# Side-chain swaps in a nanobody against SdpR

A glutamate sat on a helix of our target, next to a cysteine, with a carboxylate that could accept hydrogen bonds or pair with a positive charge. That target was the transcriptional repressor SdpR, from Synergistota, and the binder was a 124-residue nanobody.

Target sequence: MIDDTQMKKTAILKGLAHPVRMSIVEELATREMCVCDIAEMFHFDRTTISKHLALMKSLGILEDRREGLNVYYSLRMECLAQLLSCVERVVLGEDPGLFPAGCDCDSREARR

Starting nanobody: EVQLVESGGGLVQPGGSLRLSCAASGFTFSDYRMGWFRQAPGQEREFVALITRGASFADYSDSAKGRFTISRDNAKNTVYLQMNSLKPEDTGVYFCAALKRYSGRDPEAEVDYWGQGTQVTVSS

A model of the two together, with the target as the first chain:
């Protein structure tokens, strides 16, 4: 049954479905970063990076705050960085049937 | 009133282990990153470890990496530091810390609430 919860989960995962946005989430796993530092990490212009940040903020993935002239972003949904780490292990050829302790992939076990 | 109460410190021989606990009250625990800092006699207080709000990730100082493990239990409002392979240079007062924000540039300056500290002494 497809319900409102499944639709909301889908919107969040679509917000991750871009290599730049995945990389931003991974860089924010433990710390906040100012927009300027985030923009310097990528080969895209700052307008493009700002659009990615705004999208993820609108979905509740990120949150921001202002301090003086700087805008800092942090990861609001910390579990998403862990999800990306789990996927990365599979992409790199690690055993897809075994996940280390602390991997937030337990949601995939719900189908037993 | 915010309180951070550390426990589990003591005297231990080199190579030994200790597990520190910090019980938190007076604030919404799950909204804060939690950390441990330490201060040796005559030294500045230094960062040891930090754990994210959901416990998905942790940062460690170079001296702690590989030997210490930070963890938290949001249901019990408690953060832990498991310290293994202890050395005399680990001696000091260990402080629990709560951080709403963390950039990692100056972790001590980013602390919102401090505990009173618990003494750890590593000596033969």
């Amino acid at each position: 049954m497809i319900d409102d919860t499944q639709m909301k989960k889908t919107a969040i995962l679509k917000g991750l479905a871009h290599p730049v946005r995945m990389s931003i989430v991974e860089e924010l796993a433990t710390r906040e970063m100012c927009v300027c530092d985030i923009a310097e990490m990528f080969h895209f212009d700052r307008t493009t990076i700002s659009k990615h940040l705004a999208l993820m903020k609108s979905l509740g993935i990120l949150e921001d705050r202002r301090e003086g002239l700087n805008v800092y972003y942090s990861l609001r949904m910390e579990c998403l960085a862990q999800l990306l780490s789990c996927v990365e292990r599979v992409v790199l050829g690690e055993d897809p049937g075994l996940f280390p302790a602390g991997c937030d992939c337990d949601s995939r076990e719900a189908r037993r | 009133e915010v309180q951070l109460v550390e426990s589990g410190g003591g005297l231990v021989q080199p190579g030994g282990s200790l597990r520190l606990s910090c019980a938190a009250s007076g604030f919404t625990f799950s909204d804060y990153r939690m950390g441990w800092f330490r201060q040796a006699p005559g030294q500045e207080r230094e960062f040891v470890a930090l754990i994210t709000r959901g416990a998905s990730f942790a940062d460690y100082s170079d001296s702690a990496k590989g030997r210490f493990t930070i963890s938290r239990d949001n249901a019990k409002n408690t953060v832990y530091l498991q310290m293994n392979s202890l050395k005399p240079e680990d001696t000091g007062v260990y402080f629990c810390a709560a951080l709403k924000r963390y950039s990692g540039r100056d972790p001590e300056a980013e602390v919102d609430y401090w505990g009173q500290g618990t003494q750890v002494t590593v000596s033969s």

Every structure and binding effect I'll describe was predicted by a model, and none was measured. Numbering runs sequentially along each chain, with no antibody scheme. Each step made one swap in the binding loops (CDRs) of the running best, initially the starting design.

## Arg33→Ser

The first step shortened the binder's Arg33, in CDR1, to serine. The starting design could not be placed reliably on SdpR, so I had no contacts for the arginine. The computed verdict on this variant was detrimental. Its placement was also uncertain, leaving no structural explanation.

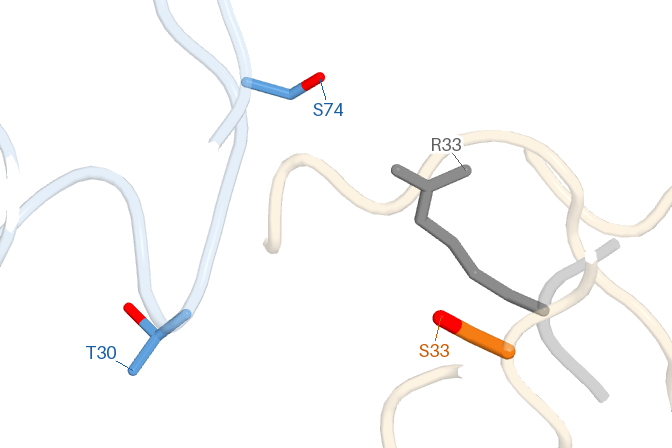
Arg33→Ser near target Thr30 and Ser74, with the old side chain gray, the new one orange and target residues blue. In every panel, a dashed line is a polar contact in that particular model; only those that persist from model to model count as bonds in the text.

## Asp59→Trp

In CDR2, the binder's Asp59, with no assignable partner, became a bulky tryptophan. If I had to sum up the prediction in a word, it'd be worse. The added aromatic surface brought no settled binding mode.

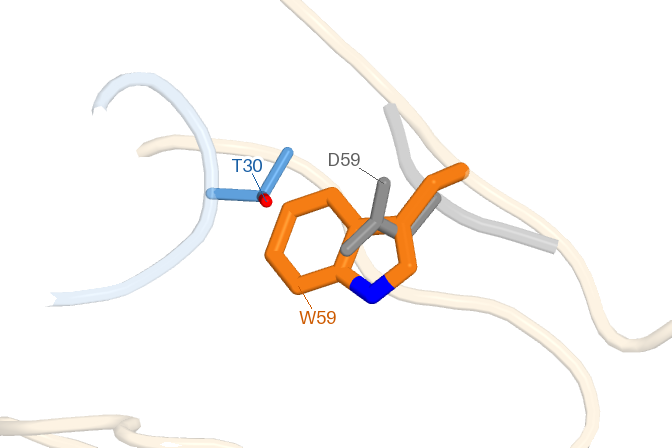
Asp59→Trp with target Thr30, the old binder laid onto the new pose.

## Asp59→Phe

The same aspartate then became phenylalanine, a smaller, wholly nonpolar ring. According to the model, this decreased binding. The complex remained too uncertain to say why.

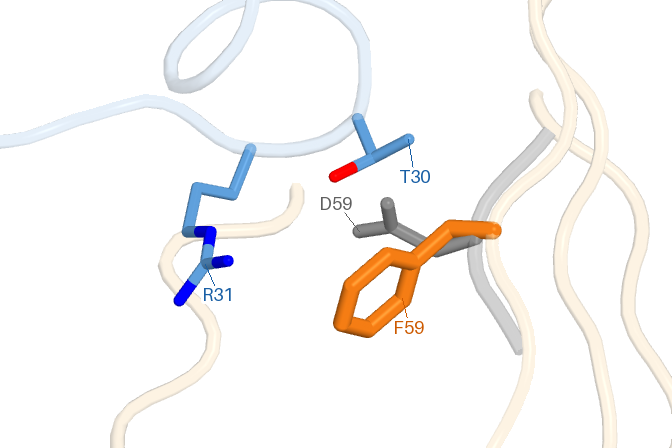
Asp59→Phe with target Thr30 and Arg31, the old binder laid onto the new pose.

## Tyr102→Arg

In CDR3, the binder's Tyr102, its partners also unknown, traded its ring for a positive charge. The modelled interface was plausibly less stable. No trustworthy contacts emerged for the arginine.

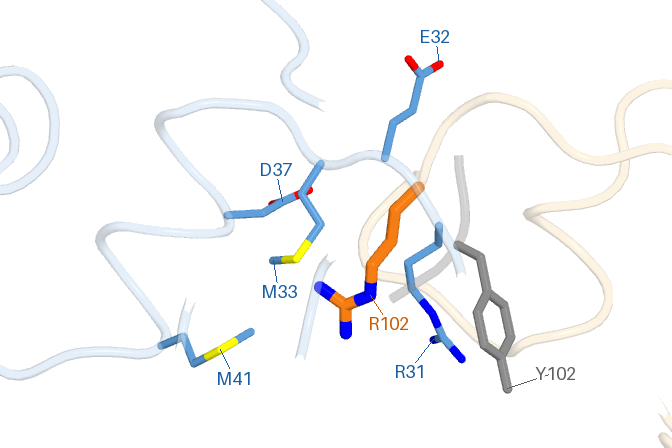
Tyr102→Arg near target Arg31, Glu32 and Asp37, the old binder laid onto the new pose.

## Asp59→Tyr

Back at the binder's unplaced Asp59, tyrosine offered a ring with a hydroxyl. The predicted verdict was detrimental, again without a dependable pose. All three aromatics had thus trailed aspartate, perhaps because this position suited something small or acidic.

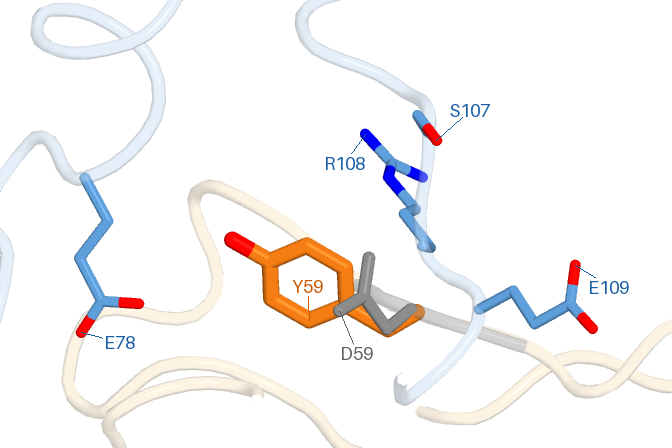
Asp59→Tyr near target Glu78, Ser107, Arg108 and Glu109, the old binder laid onto the new pose.

## Tyr102→Ser

This step took the ring from the binder's Tyr102, still without known contacts, but kept a hydroxyl. In a word, the prediction was worse. The pose stayed unresolved, though the losses with both serine and arginine suggested that the ring was useful.

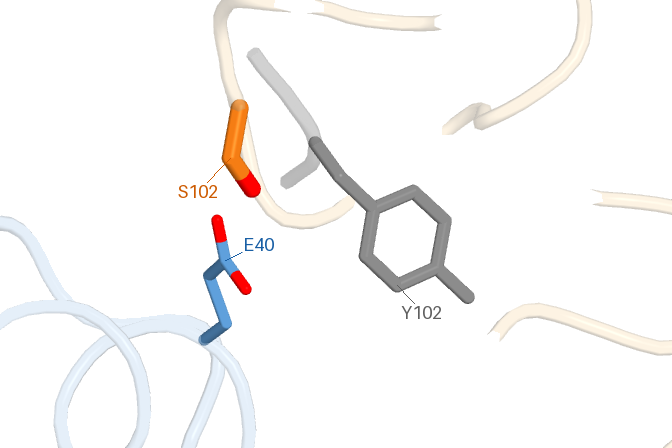
Tyr102→Ser with target Glu40, the old binder laid onto the new pose.

## Arg101→Tyr

Next door in CDR3, the binder's Arg101, likewise lacking a defined partner, became tyrosine. According to the model, binding increased greatly, and this variant became the running best.

The nanobody now took a definite pose, with Tyr101 resting against the target's Arg65. My inference is that the old arginine had faced a like charge there, whereas a flat, neutral side chain could lie comfortably beside the guanidinium group.

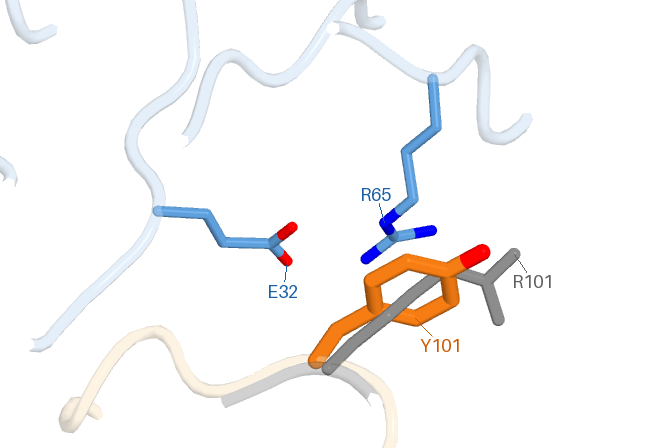
Arg101→Tyr with target Glu32 and Arg65.

## Ser56→Leu

With Tyr101 in place, the binder's Ser56, in CDR2, became leucine. The serine had touched the target's Glu78, our helical glutamate, and hydrogen-bonded to it through both side chain and backbone. The predicted interface was plausibly more stable, and the swap was carried forward.

Leu56 kept the backbone bond and nestled against target Glu78, Cys79 and Gln82, while the binder's Phe57 gained contact with Glu78. Covering more of the helix probably outweighed losing the hydroxyl.

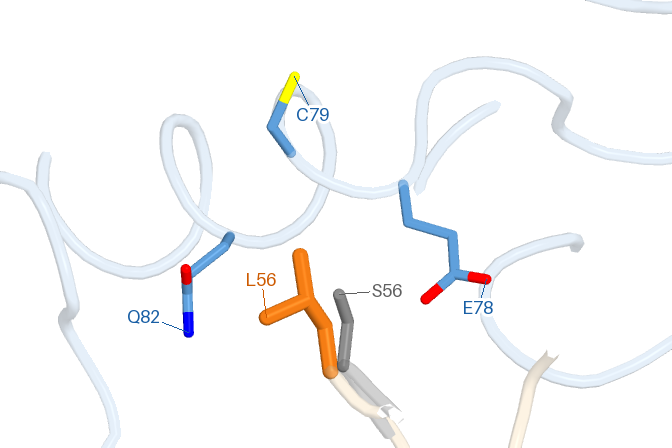
Ser56→Leu with target Glu78, Cys79 and Gln82.

## Phe57→Asn

The binder's Phe57 lay against target Ala29, Glu78, Ala81 and Gln82, and this step replaced it with a small, polar asparagine. The computed verdict was beneficial, so Asn57 joined Tyr101 and Leu56 in the running best.

Asn57 still touched Ala29, and it hydrogen-bonded to Gln82 and to the backbones of Ala29 and Glu78. The binder's Leu56 exchanged its packing against Gln82 for a backbone hydrogen bond, and its Asp59 met target Thr30. An amide both donates and accepts hydrogen bonds, so it likely satisfied polar groups that the ring had merely covered.

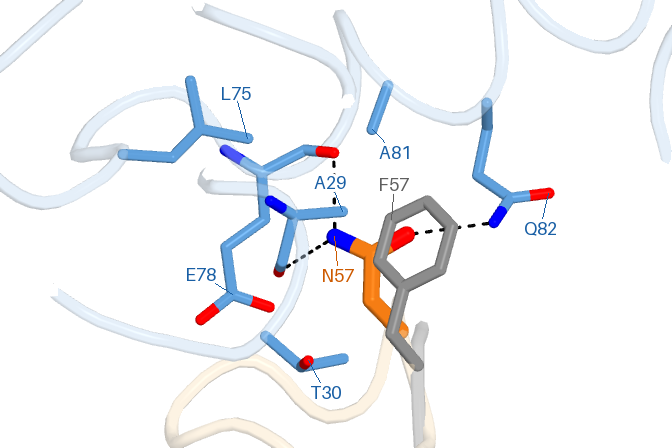
Phe57→Asn among target Ala29, Thr30, Leu75, Glu78, Ala81 and Gln82.

## Thr52→Arg

The binder's Thr52, in CDR2, sat against target Thr30 and Glu78 and hydrogen-bonded to the latter. Here it became arginine. I'd sum up that prediction as far worse. The model could no longer place the binder reliably. Arginine can pair with glutamate, but it was probably too long for the space that threonine filled.

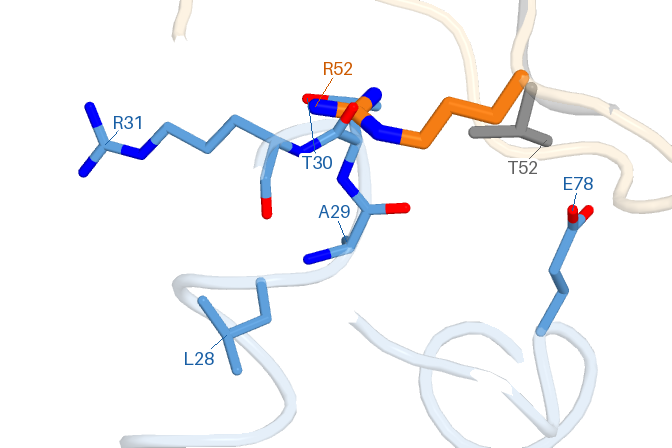
Thr52→Arg near target Thr30 and Glu78, the variant laid onto the earlier design's pose.

## Tyr101→Ile

The binder's Tyr101, which leaned on target Arg65, became isoleucine. According to the model, binding decreased sharply. Isoleucine still touched Arg65, so the contacts alone did not explain the drop. Possibly a branched, purely aliphatic side chain made a poor neighbour for the flat, charged guanidinium, or strained the loop.

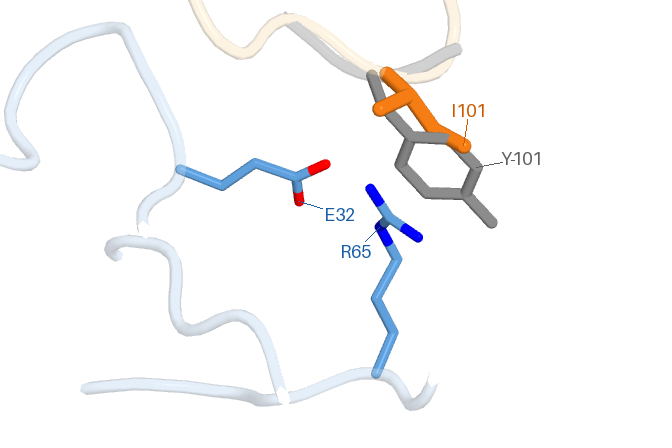
Tyr101→Ile with target Glu32 and Arg65.

## Tyr101→His

Histidine then replaced the same tyrosine beside target Arg65. The modelled interface was plausibly about as stable as before, and Tyr101 stayed. His101 kept the packing and added a hydrogen bond to Arg65, which may have made up for its smaller ring.

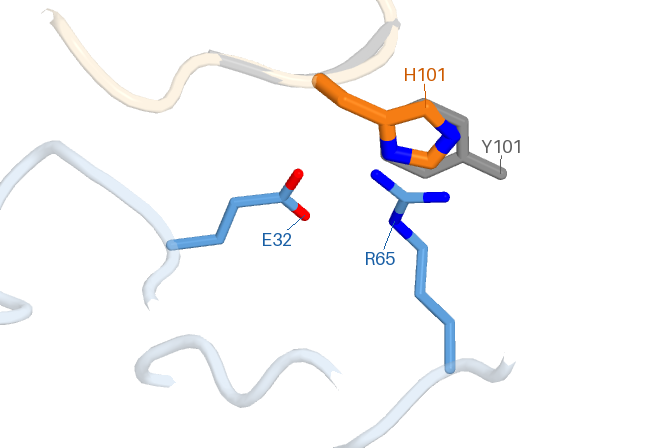
Tyr101→His with target Glu32 and Arg65.

## Arg105→His

Further along CDR3, the binder's Arg105, which formed a salt bridge with target Asp37, became histidine. The predicted verdict was inconsequential, and the running best kept arginine. His105 made no lasting contact with SdpR. The bridge apparently contributed little, as can happen when water competes for both charges.

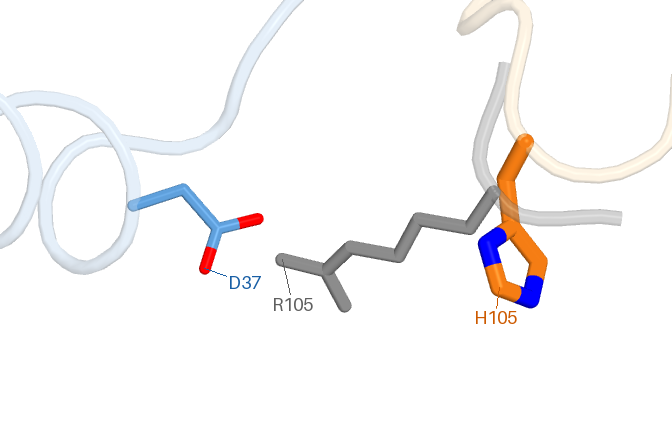
Arg105→His with target Asp37.

## Thr52→Lys

This step returned to the binder's Thr52, against target Thr30 and Glu78, and put in lysine, which is slimmer than arginine. In short, the prediction was much worse. The defined pose was lost again. Both long, positive residues had now fared badly, suggesting that a compact fit mattered more here than a charge opposite to Glu78.

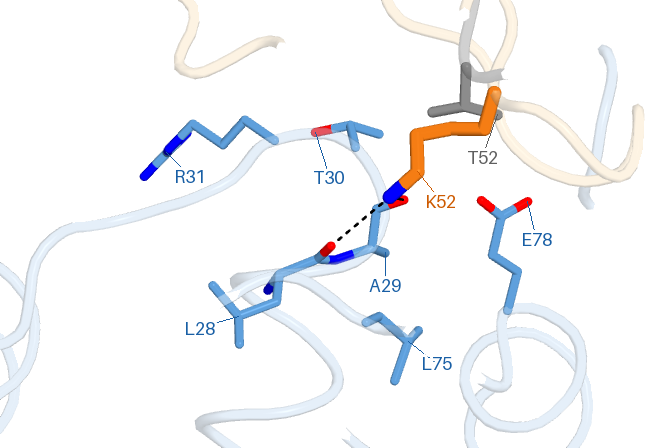
Thr52→Lys near target Ala29, Thr30, Leu75 and Glu78.

## Tyr101→Asn

The binder's Tyr101 next gave up its ring, and with it the aromatic contact with target Arg65, for an amide. According to the model, binding was essentially unaffected, and tyrosine was retained.

Asn101 both touched Arg65 and hydrogen-bonded to it. A ring therefore seemed optional. Tyrosine, histidine and asparagine all offered a flat, polar, largely uncharged group, which neither isoleucine nor arginine did.

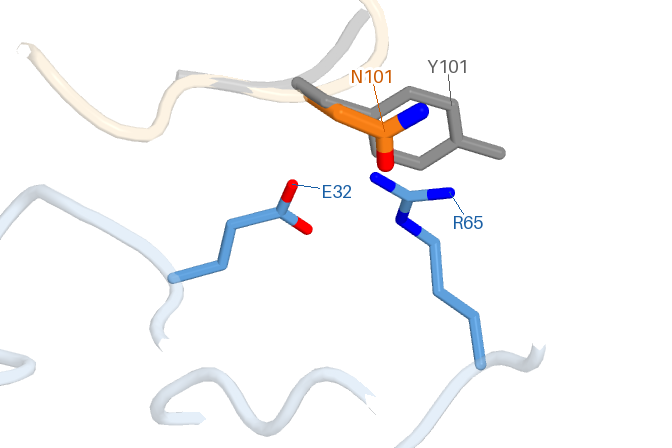
Tyr101→Asn with target Glu32 and Arg65.

## Gly54→His

The binder's Gly54, in CDR2, whose backbone hydrogen-bonded to target Glu78, became histidine. The computed interface was plausibly less stable. Yet His54 kept that bond and added both packing and a side-chain hydrogen bond to Glu78, so the contacts did not account for the loss. The loop may have needed backbone angles that glycine adopts more easily.

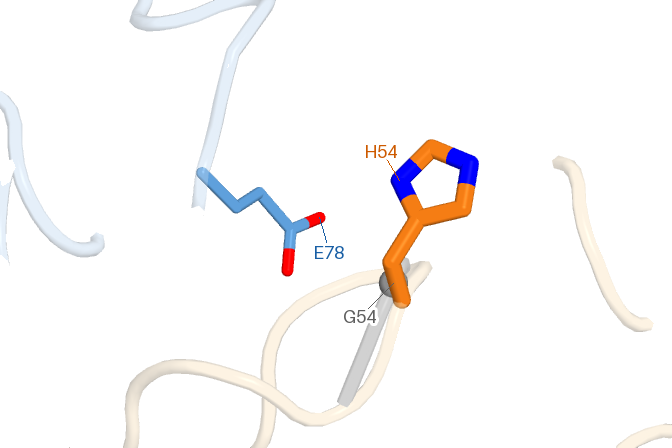
Gly54→His with target Glu78.

## Asn57→Trp

Tryptophan replaced the binder's Asn57, which had bonded to target Gln82 and the backbones of Ala29 and Glu78. The model's verdict was strongly detrimental.

The pose shifted, with Trp57 pressed against target Ala29, Ala81, Gln82 and Cys103. It still bonded to the Glu78 backbone, but the hydrogen bonds to Ala29 and Gln82 were gone, as was the one from the binder's Leu56 backbone to Gln82. As with phenylalanine, bulk seemed a poor substitute for a well-fitted amide.

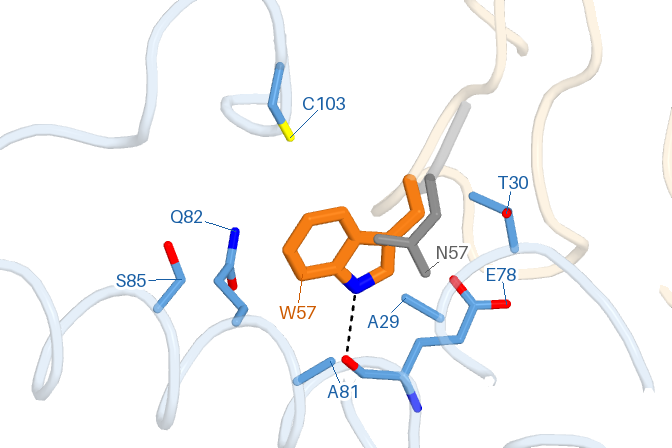
Asn57→Trp among target Ala29, Glu78, Ala81, Gln82 and Cys103.

## Arg101→Tyr, Ser56→Leu and Phe57→Asn together

The best design of the series carried these three swaps. It ranked far above the start in predicted binding, and its interface was modelled with confidence.

Final nanobody: EVQLVESGGGLVQPGGSLRLSCAASGFTFSDYRMGWFRQAPGQEREFVALITRGALNADYSDSAKGRFTISRDNAKNTVYLQMNSLKPEDTGVYFCAALKYYSGRDPEAEVDYWGQGTQVTVSS

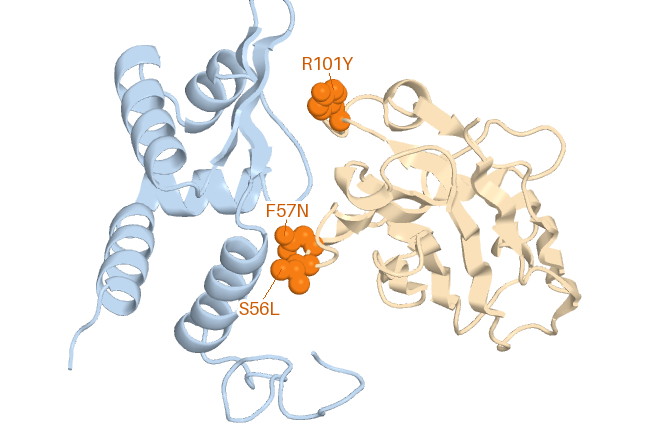
The whole final complex, with SdpR pale blue, the nanobody pale orange and side chains that differ from the start as orange spheres.

So what did SdpR want from a binder? The predictions favored a CDR2 wrapped around the target's Glu78, holding it with the Thr52 side chain and the backbone from Arg53 through Leu56. That loop did best with compact threonine at 52, glycine at 54, nonpolar leucine at 56 and a small amide at 57. Alongside, the binder's Arg53 paired with target Glu63, a salt bridge that no swap tested, and its Asp59 touched target Thr30.

In CDR3, the predictions favored a flat, polar, neutral residue at 101 against target Arg65, whether tyrosine, histidine or asparagine. The binder's Tyr102 lay over target Thr30 and Arg31 and bonded backbone to backbone with Glu32, while the salt bridge from its Arg105 appeared dispensable.

The binder residues to avoid, by the same predictions, were long cations at 52, histidine at 54, large aromatics at 57, and arginine or isoleucine at 101. Aromatics at 59, serine at 33, and serine or arginine at 102 also lost ground, though they were tried only in designs without a reliable pose.